A proline, flanked by a threonine and a histidine, stands in a loop just ahead of a short helix in the target, a halocyanin domain-containing protein from Halobacteria. The surrounding loops mix aromatic and aliphatic side chains with acidic ones. An antibody Fv was edited against this protein, each step starting from the running best.

Target sequence: MYKTITSGRGNDYGNENETFDGWLDDVNNYTGVVDKMDVEQPEVVVGAEGNRGSFAFEPAAIKVSRGTTVKWVWTGEGGYHNVVDEGSSFESDLVQEEGSTFTHTFDSSGVYKYACTPHEALGMKGVIVVE

Starting Fv: VH: QVQLQESGPGLVKPSETLSLTCTVSGFSVSDPFWSWIRQPPGKGLEWIGYIFDEPGYTFHSPLKSRVTISVDTSKNQFSLKLSSVTAADTAVYYCAKGEQLRSESGTRNYPIVYWGQGTLVTVSS VL: DIQMTQSPSSLSASVGDRVTITCRASENIYNGLAWYQQKQGKAPKLLLYAASSLYDGVPSRFSGSGSGTDYTLTISSLQPEDFATYFCQHARRYPLTFGQGTKLEIK

Modelled complex:
């Protein structure tokens, strides 16, 4: 494969400046959108180190293809966490147990902003970009 | 037999710190979703903030810079401090406990299930 | 912040009447709504959660409905003990805001 798609935007491939209307401004582990378009089941860590404790989704932002199933996996750190879409298209239970998982399949393109309900104010937030 | 009981001074001078303690029985204060809620006389309810299973964290209050919520696990208590008070801070103060509840359709909700009886705090010279 | 608007602010009804109270959110709250009853001088008590789920021990004459931004609490046959102020609250995201309340008077 010889094609690398490069947009004219300086942060598409590093995405440190993509703000999602400020959604990730207080997320201290956000370093850009991580491209997962070629990954069959990308994983996001729940309770990763960040935001002054184990209060992060890692990666904070990923880009996936339509039809991708994303898997969230709990570390067991930072107490109880959940995964809740701003638009209510996906919601996990509030759990703390290491190795717990939650999955969602993204069939529609768009930007999905989500958070951990009890830890949102600490910056425990994420984004799924579906193209 | 769950009980939440607020205690503290009923009168606080302007510019001073309002300090209240919630004494809990039937749950450990190590459990999640402890809140302070207030109600100015004759008015509606205002959620102040909560502490989640980590002592010392407070979140999501317009009063954030003036609010400290803390836990004393040895006494099974959690507390509110509200600094620099004015007459606008006169209210009945409730401590409260939420629960994770799930509807039959799977919708999650975090309603306030247990409320203290409330204590009036008046801010006056 | 999500604003919650209740109506009416007060109402009077007779024992046995069907009563509805409405709550409107400033944006979609996806059924993340609770209803509380507060009798004068007392703390609120939970009636319904997740818009329509009846909390344990609450009489079946209370019901909730709605979706999106518009929700209702219904008392199907008003009883004398239902005199109270009723509040809705969203639990969609912080800060958790309440409606201003609806005072129900029974004649």
């Amino acid at each position: 494969m010889y094609k690398t798609i490069t947009s004219g935007r300086g942060n598409d491939y590093g995405n440190e400046n993509e703000t999602f209307d400020g959604w990730l401004d207080d997320v201290n582990n956000y370093t850009g959108v991580v491209d997962k378009m070629d990954v069959e089941q990308p994983e996001v860590v729940v309770g990763a180190e960040g935001n002054r404790g184990s209060f992060a989704f890692e990666p904070a932002a990923i880009k996936v293809s339509r039809g991708t199933t994303v898997k969230w996996v709990w570390t067991g750190e930072g107490g109880y966490h959940n995964v809740v879409d701003e638009g209510s298209s996906f919601e996990s239970d509030l759990v703390q147990e290491e190795g717990s998982t939650f999955t969602h399949t993204f069939d529609s393109s768009g930007v999905y902003k989500y958070a951990c309900t009890p830890h949102e104010a600490l910056g425990m937030k994420g984004v799924i970009v579906v193209e | 037999q769950v009980q939440l009981q607020e205690s503290g001074p009923g009168l606080v001078k302007p510019s001073e710190t309002l300090s209240l303690t919630c004494t809990v029985s039937g749950f450990s204060v190590s459990d999640p979703f402890w809140s302070w809620i207030r109600q100015p006389p004759g008015k509606g309810l205002e959620w102040i903030g909560y502490i989640f299973d980590e002592p010392g964290y407070t979140f999501h209050s317009p009063l954030k810079s003036r609010v400290t919520i803390s836990v004393d696990t040895s006494k099974n208590q959690f507390s509110l401090k509200l600094s620099s008070v004015t007459a606008a801070d006169t209210a009945v103060y409730y401590c409260a406990k939420g629960e994770q509840l799930r509807s039959e359709s799977g919708t999650r909700n975090y309603p306030i299930v247990y409320w203290g009886q409330g204590t009036l705090v008046t801010v006056s010279s | 912040d999500i604003q919650m608007t209740q109506s009416p602010s007060s109402l009077s009804a007779s024992v046995g009447d069907r009563v509805t109270i409405t709550c409107r959110a400033s944006e979609n709250i996806y059924n993340g709504l609770a209803w509380y009853q507060q009798k004068q001088g007392k703390a609120p008590k939970l009636l319904l959660y997740a818009a329509s789920s009846l909390y344990d021990g609450v009489p079946s004459r209370f019901s909730g409905s709605g979706s999106g931004t518009d929700y209702t609490l219904t008392i199907s046959s008003l009883q004398p003990e239902d005199f109270a102020t009723y509040f809705c609250q969203h639990a969609r995201r912080y800060p958790l805001t309440f409606g201003q309340g609806t005072k129900l008077e029974i004649k």

All structures and outcomes described here were computed, and none was confirmed by experiment. Residues are numbered sequentially along each chain rather than by an antibody scheme. Binder residues carry the prefix VH or VL, and unprefixed residues belong to the target.

## Step 1: VH F52Q

What VH F52Q produced was weaker predicted binding. The edit exchanged an aromatic ring in CDR-H2 for a polar amide. Neither the starting Fv nor the variant could be placed reliably on the target, so no contact explained the difference. The starting design remained the running best.

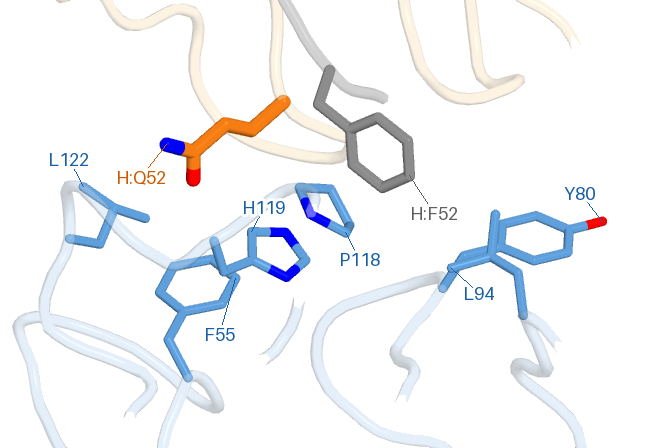
VH F52Q is shown near target F55, Y80, L94, P118, H119 and L122, with the old side chain in gray, the new one in orange and target residues in blue. Only one of the repeated predictions is pictured each time, with dashes for its possible hydrogen bonds; the text goes by what most predictions agree on, which may be fewer bonds.

## Step 2: VL Y94F

For the VL Y94F variant, the predicted strength of binding grew. With this hydroxyl removed from CDR-L3, the Fv took up a well-defined pose in which VL F94 rested against T117 and P118. A plain phenyl ring may have suited the threonine methyl and proline ring better, although there was no reliable earlier pose for comparison. The edit was kept.

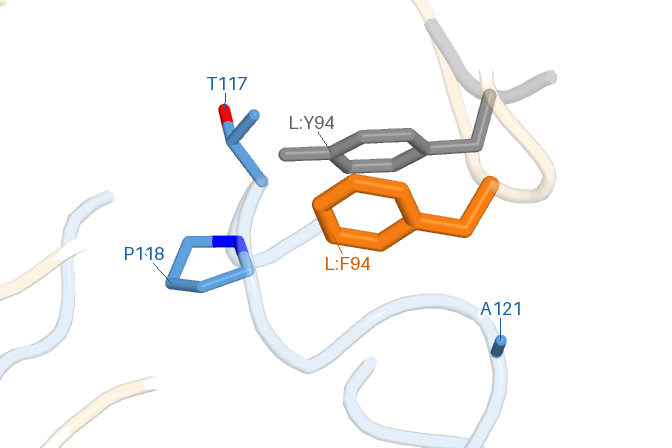
VL Y94F is shown with target T117, P118 and A121.

## Step 3: VH R108Y

VH R108Y was expected to improve binding. In CDR-H3, the arginine had lain along E91, S92 and D93, hydrogen bonding to the E91 backbone and forming a salt bridge with D93. Tyrosine preserved the bond from its own backbone to E91, packed against E91 and D93, and hydrogen bonded to D93.

Elsewhere, VL R93 gained a salt bridge with E120, while VH F33 and VH Q100 lost contact with L94. The acidic stretch apparently did not require a positive partner here, perhaps because a rigid ring with a hydroxyl offered both packing and a hydrogen bond. The edit was carried forward.

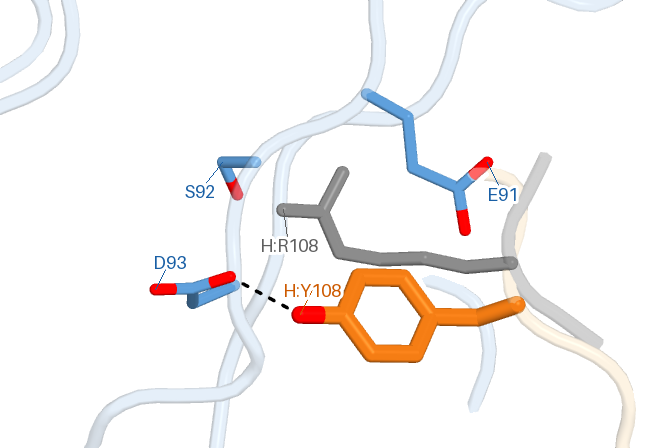
VH R108Y is shown with target E91, S92 and D93.

## Step 4: VH F52M

Predicted affinity for VH F52M was compromised. Phenylalanine had spanned Y80, L94 and P118, whereas methionine reached only P118. VH D53 also lost its hold on Y80, and VL F94 left P118. New contacts with L94 from VH P32, VH F33 and VH Q100 evidently did not compensate. A broad ring probably fitted this nonpolar patch better than a flexible chain, and the edit was dropped.

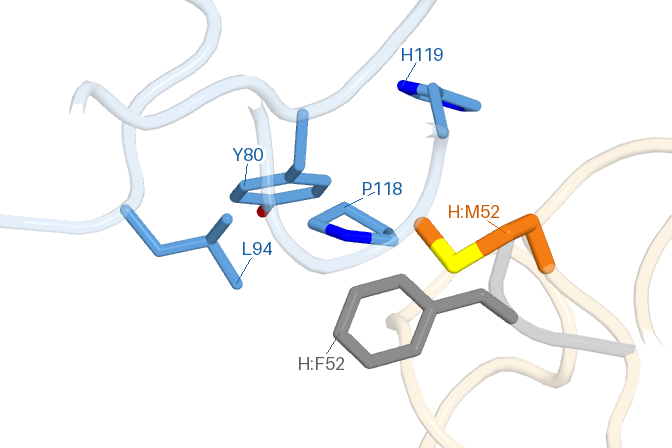
VH F52M is shown with target Y80, L94, P118 and H119.

## Step 5: VH F52M/P55I

Relative to the running best, VH F52M/P55I made the Fv a poorer predicted binder. In CDR-H2, VH I55 packed against target F55, where the proline had made no stable contact. Methionine this time retained Y80, L94 and P118, and the L94 contacts gained in step 4 reappeared, but VH D53 again stopped packing against Y80. Touching the same residues may not have reproduced the fit of the ring, though the contacts explained the decline poorly. Neither edit was kept.

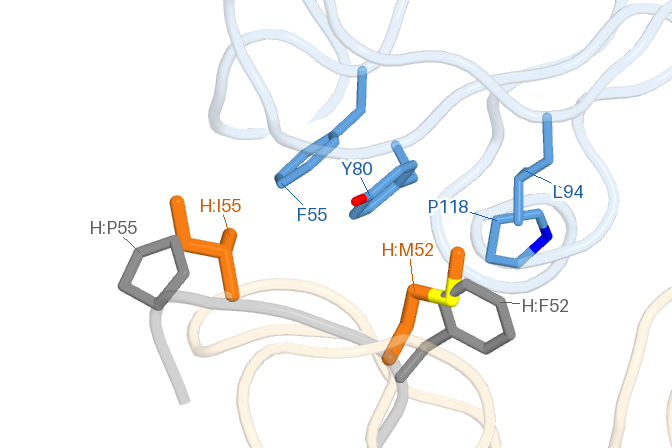
VH F52M/P55I is shown with target F55, Y80, L94 and P118.

## Step 6: VH F52M/Y57I

VH F52M/Y57I produced weaker modelled binding. Methionine held Y80 and P118 but lost L94, while isoleucine, also in CDR-H2, covered F55, H119 and L122 as the tyrosine had. VH F33 picked up L94 and VL R92 bonded to S88 and E91, yet the packing of VH D53 against Y80 disappeared once more. Given step 4, methionine was the likelier liability. The pair was discarded.

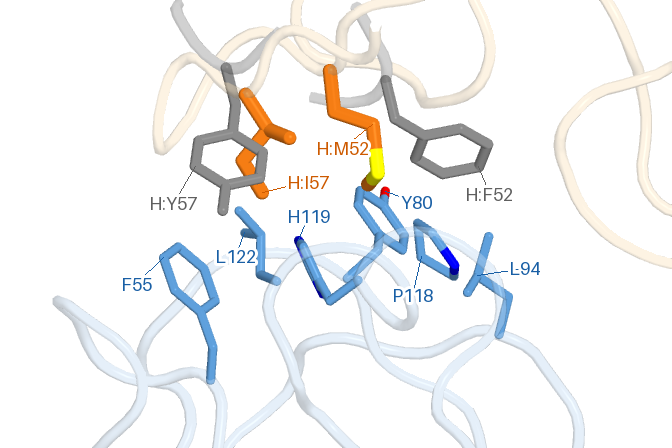
VH F52M/Y57I is shown with target F55, Y80, L94, P118, H119 and L122.

## Step 7: VH G98V/I112V

For the VH G98V/I112V variant, the computed strength of binding shrank. Neither CDR-H3 position made a lasting contact with the target before or after, so any effect was presumably indirect. VH F33 gained L94 and P118, and VH F52 exchanged L94 for H119. These shifts did not account for the loss, and the running best was unchanged.

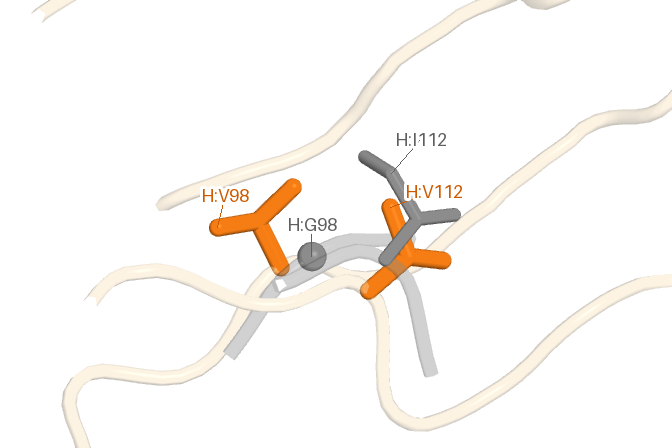
VH G98V/I112V is shown, with no target residue close enough to be drawn.

## Step 8: VH P55I/G98V

VH P55I/G98V was expected to improve binding. Neither original residue had engaged the target steadily; afterwards VH I55 only grazed target F55, and VH V98 still made no stable contact. VH F33 gained L94 and P118, and VH F52 added H119, this time without giving up L94. Packing was lost between VH D53 and Y80, VH Y57 and F55, and VL F94 and P118.

Replacing a proline and a glycine alters backbone freedom, which may have reseated the neighbouring aromatic residues. Each edit had appeared in an unfavorable pair and neither was tested alone, so the credit could not be divided. Both were carried forward.

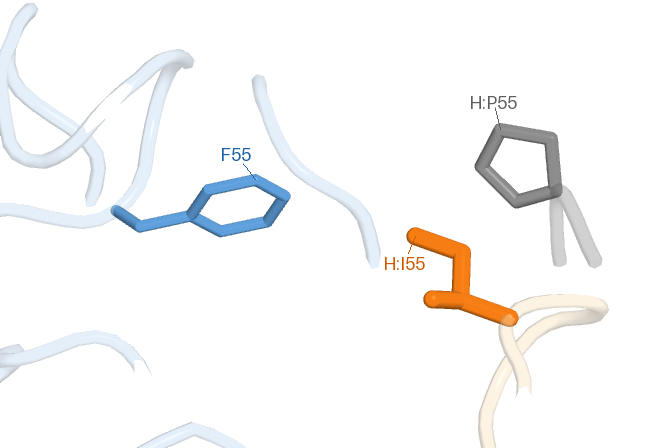
VH P55I is shown with target F55, the old binder being laid onto the new pose.

## Step 9: VH F52M

On this new background, predicted affinity for VH F52M was again compromised. The ring had contacted Y80, L94, P118 and H119, of which methionine kept Y80 and P118. VH P32, VH D53 and VH Y57 gained contacts with L94, G79 and H119, respectively, while VL R92 lost its bond to the E86 backbone. Together with the glutamine result, this suggested a preference for an aromatic ring that hydrophobicity alone did not satisfy. Phenylalanine stayed.

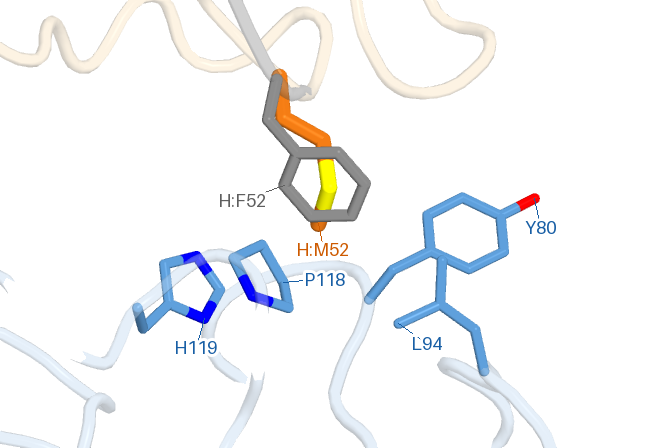
VH F52M is shown beside target Y80, L94, P118 and H119.

## Step 10: VL R93W

Relative to the running best, VL R93W made the Fv a far poorer predicted binder. This CDR-L3 arginine had formed salt bridges with E86 and E120, whereas tryptophan merely brushed E86. The adjacent VL R92 also left the backbone of D85 and E86, bonding instead to S88 and E91. A bulky neutral ring probably could not replace a positive charge between carboxylates, and the edit was rejected.

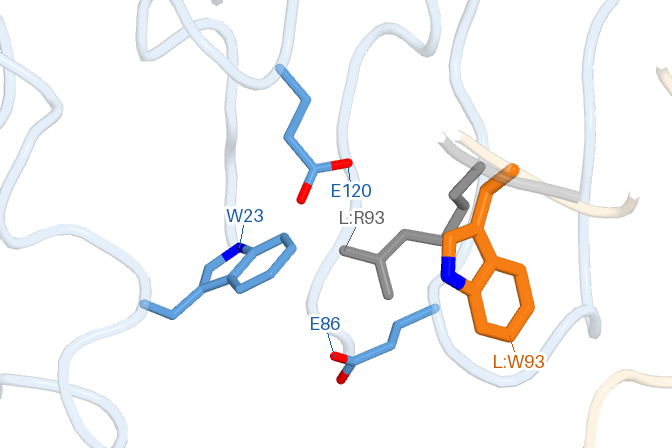
VL R93W is shown with target W23, E86 and E120.

## Step 11: VL R92Y

What VL R92Y produced was much weaker predicted binding. The arginine had hydrogen bonded to the backbone of D85 and E86 and rested against S88. With tyrosine, no dependable pose emerged, so its contacts could not be described. The arginine may have helped anchor CDR-L3 on this acidic loop, and it was retained.

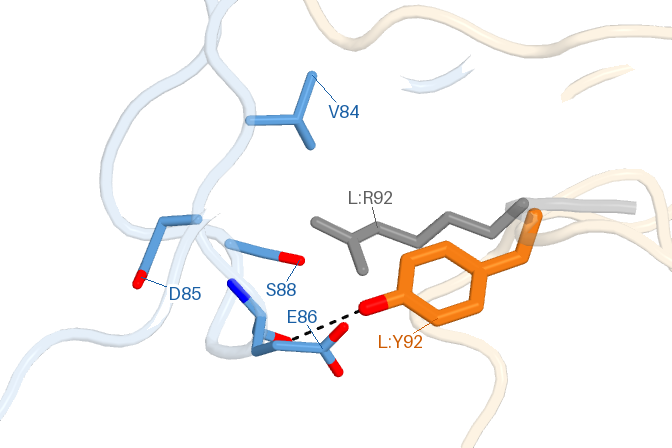
VL R92Y is shown with target V84, D85, E86 and S88.

## Step 12: VL R92W

For the VL R92W variant, the modelled strength of binding shrank sharply. The arginine's backbone bonds and S88 packing gave way to glancing contact with D85 and E86, and VH F52 lost L94. Both aromatic replacements had thus fared badly, plausibly because neither could donate hydrogen bonds to backbone carbonyls as a guanidinium group can. The edit was not kept.

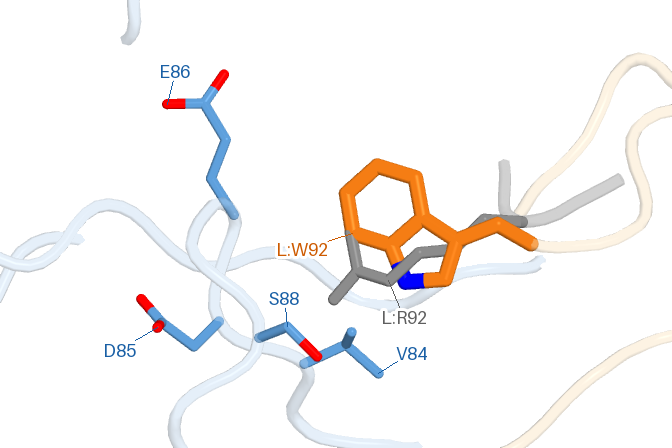
VL R92W is shown with target V84, D85, E86 and S88.

## Step 13: VH Q100V/VL Y30N

VH Q100V/VL Y30N was expected to weaken binding greatly. In CDR-H3, valine skimmed L94 much as glutamine had. In CDR-L1, the tyrosine had covered E86, G87 and S88, but the smaller asparagine packed and hydrogen bonded only at S88.

The pose shifted: VL R92 traded its bonds to the D85 and E86 backbone for a salt bridge with E91, VH F59 left A121, and VH P32 met Y80. Loss of the ring over the glycine-containing loop was a plausible cause, but the edits were not separated. Both were dropped.

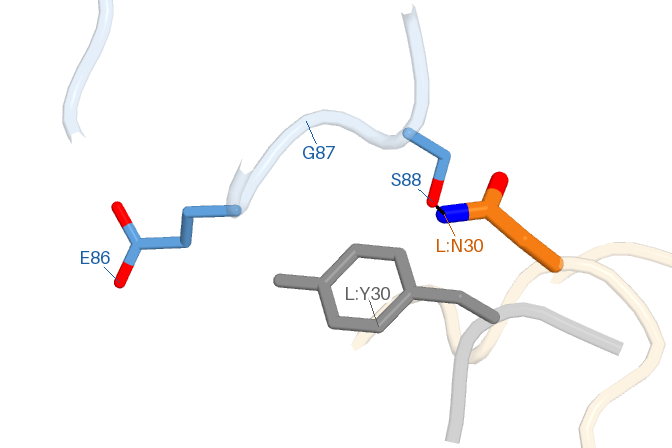
VL Y30N is shown with target E86, G87 and S88.

## Step 14: VH D53Q/Y57I

Predicted affinity for VH D53Q/Y57I was improved. The CDR-H2 aspartate had made only marginal contact with G78, G79 and Y80. Glutamine packed against G79 and Y80 and hydrogen bonded to the Y80 backbone. Isoleucine preserved the tyrosine's contact with L122, while VH F33 and VH F52 both released L94.

A longer, neutral side chain may have reached the loop more easily while removing a negative charge near an acidic target, although a contribution from the isoleucine could not be excluded. Both edits were carried forward.

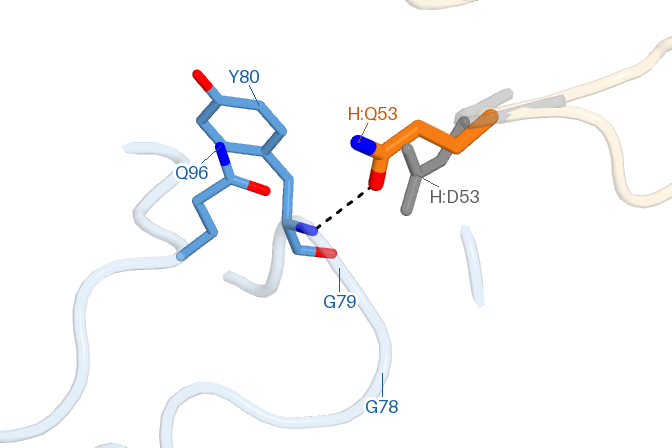
VH D53Q is shown with target G78, G79, Y80 and Q96.

## Step 15: VH T107I/Y108R

Relative to the running best, VH T107I/Y108R made the Fv a much poorer predicted binder. Isoleucine lost the threonine's faint contact with S88 and E91. Arginine formed salt bridges with E91 and D93 and bonded to the S92 backbone, but lacked the tyrosine's main-chain bond to E91 and its packing against D93.

Gains by VH F33 at L94, VH Y50 at P118 and VL R92 at S88 did not rescue the variant. The result agreed with the preference for tyrosine in step 3, though the isoleucine may have added to the loss. Neither edit was kept.

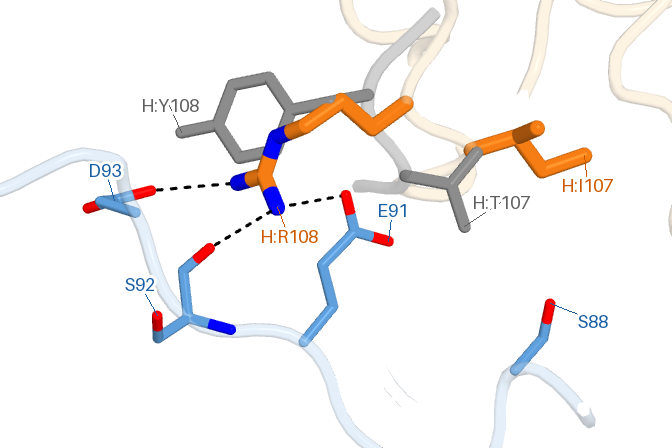
VH T107I/Y108R is shown with target S88, E91, S92 and D93.

## The resulting interface

The best design overall came from step 14. It carried VH D53Q/P55I/Y57I/G98V/R108Y and VL Y94F, had a confidently modelled interface, and was predicted to bind far better than the starting Fv.

Final Fv: VH: QVQLQESGPGLVKPSETLSLTCTVSGFSVSDPFWSWIRQPPGKGLEWIGYIFQEIGITFHSPLKSRVTISVDTSKNQFSLKLSSVTAADTAVYYCAKVEQLRSESGTYNYPIVYWGQGTLVTVSS VL: DIQMTQSPSSLSASVGDRVTITCRASENIYNGLAWYQQKQGKAPKLLLYAASSLYDGVPSRFSGSGSGTDYTLTISSLQPEDFATYFCQHARRFPLTFGQGTKLEIK

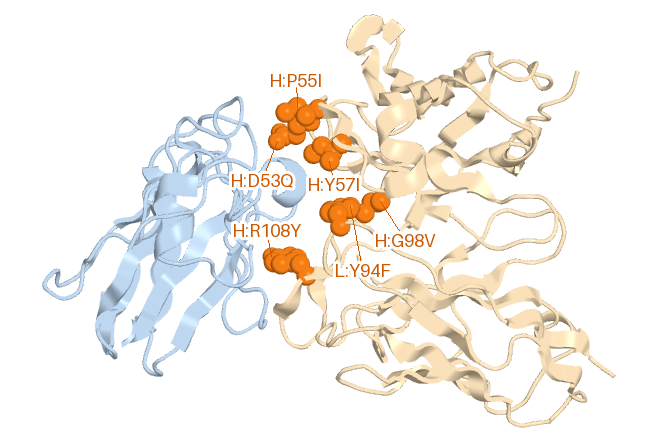
The whole final complex is shown with the target in pale blue, the binder in pale orange and the side chains that differ from the start as orange spheres.

Around target P118, the predictions favored a largely nonpolar surface. VH F52 spanned Y80, P118 and H119, supported by VH F33 against P118 and a hydrogen bond from VH Y50 to its backbone. VH Y110 and VL F94 covered T117, with phenylalanine preferred to tyrosine at the VL position. VH I55, VH I57 and VH F59 met F55, L122 and A121, respectively, and the neutral amide VH Q53 engaged the Y80 backbone. Support for the two isoleucines, the glutamine and VH V98 came only from paired edits.

On the acidic side, the predictions favored arginine at specific places: VL R92 against the D85 and E86 backbone, and VL R93 between E86 and E120. VH R102 also paired with D93 but was never varied. Tyrosine was preferred at VH Y108, along E91 and D93, and probably at VL Y30, over G87 and S88. The predictions argued against replacing the VH F52 ring with a flexible chain, exchanging either CDR-L3 arginine for an aromatic residue, or assuming that more salt bridges would by themselves make a better binder.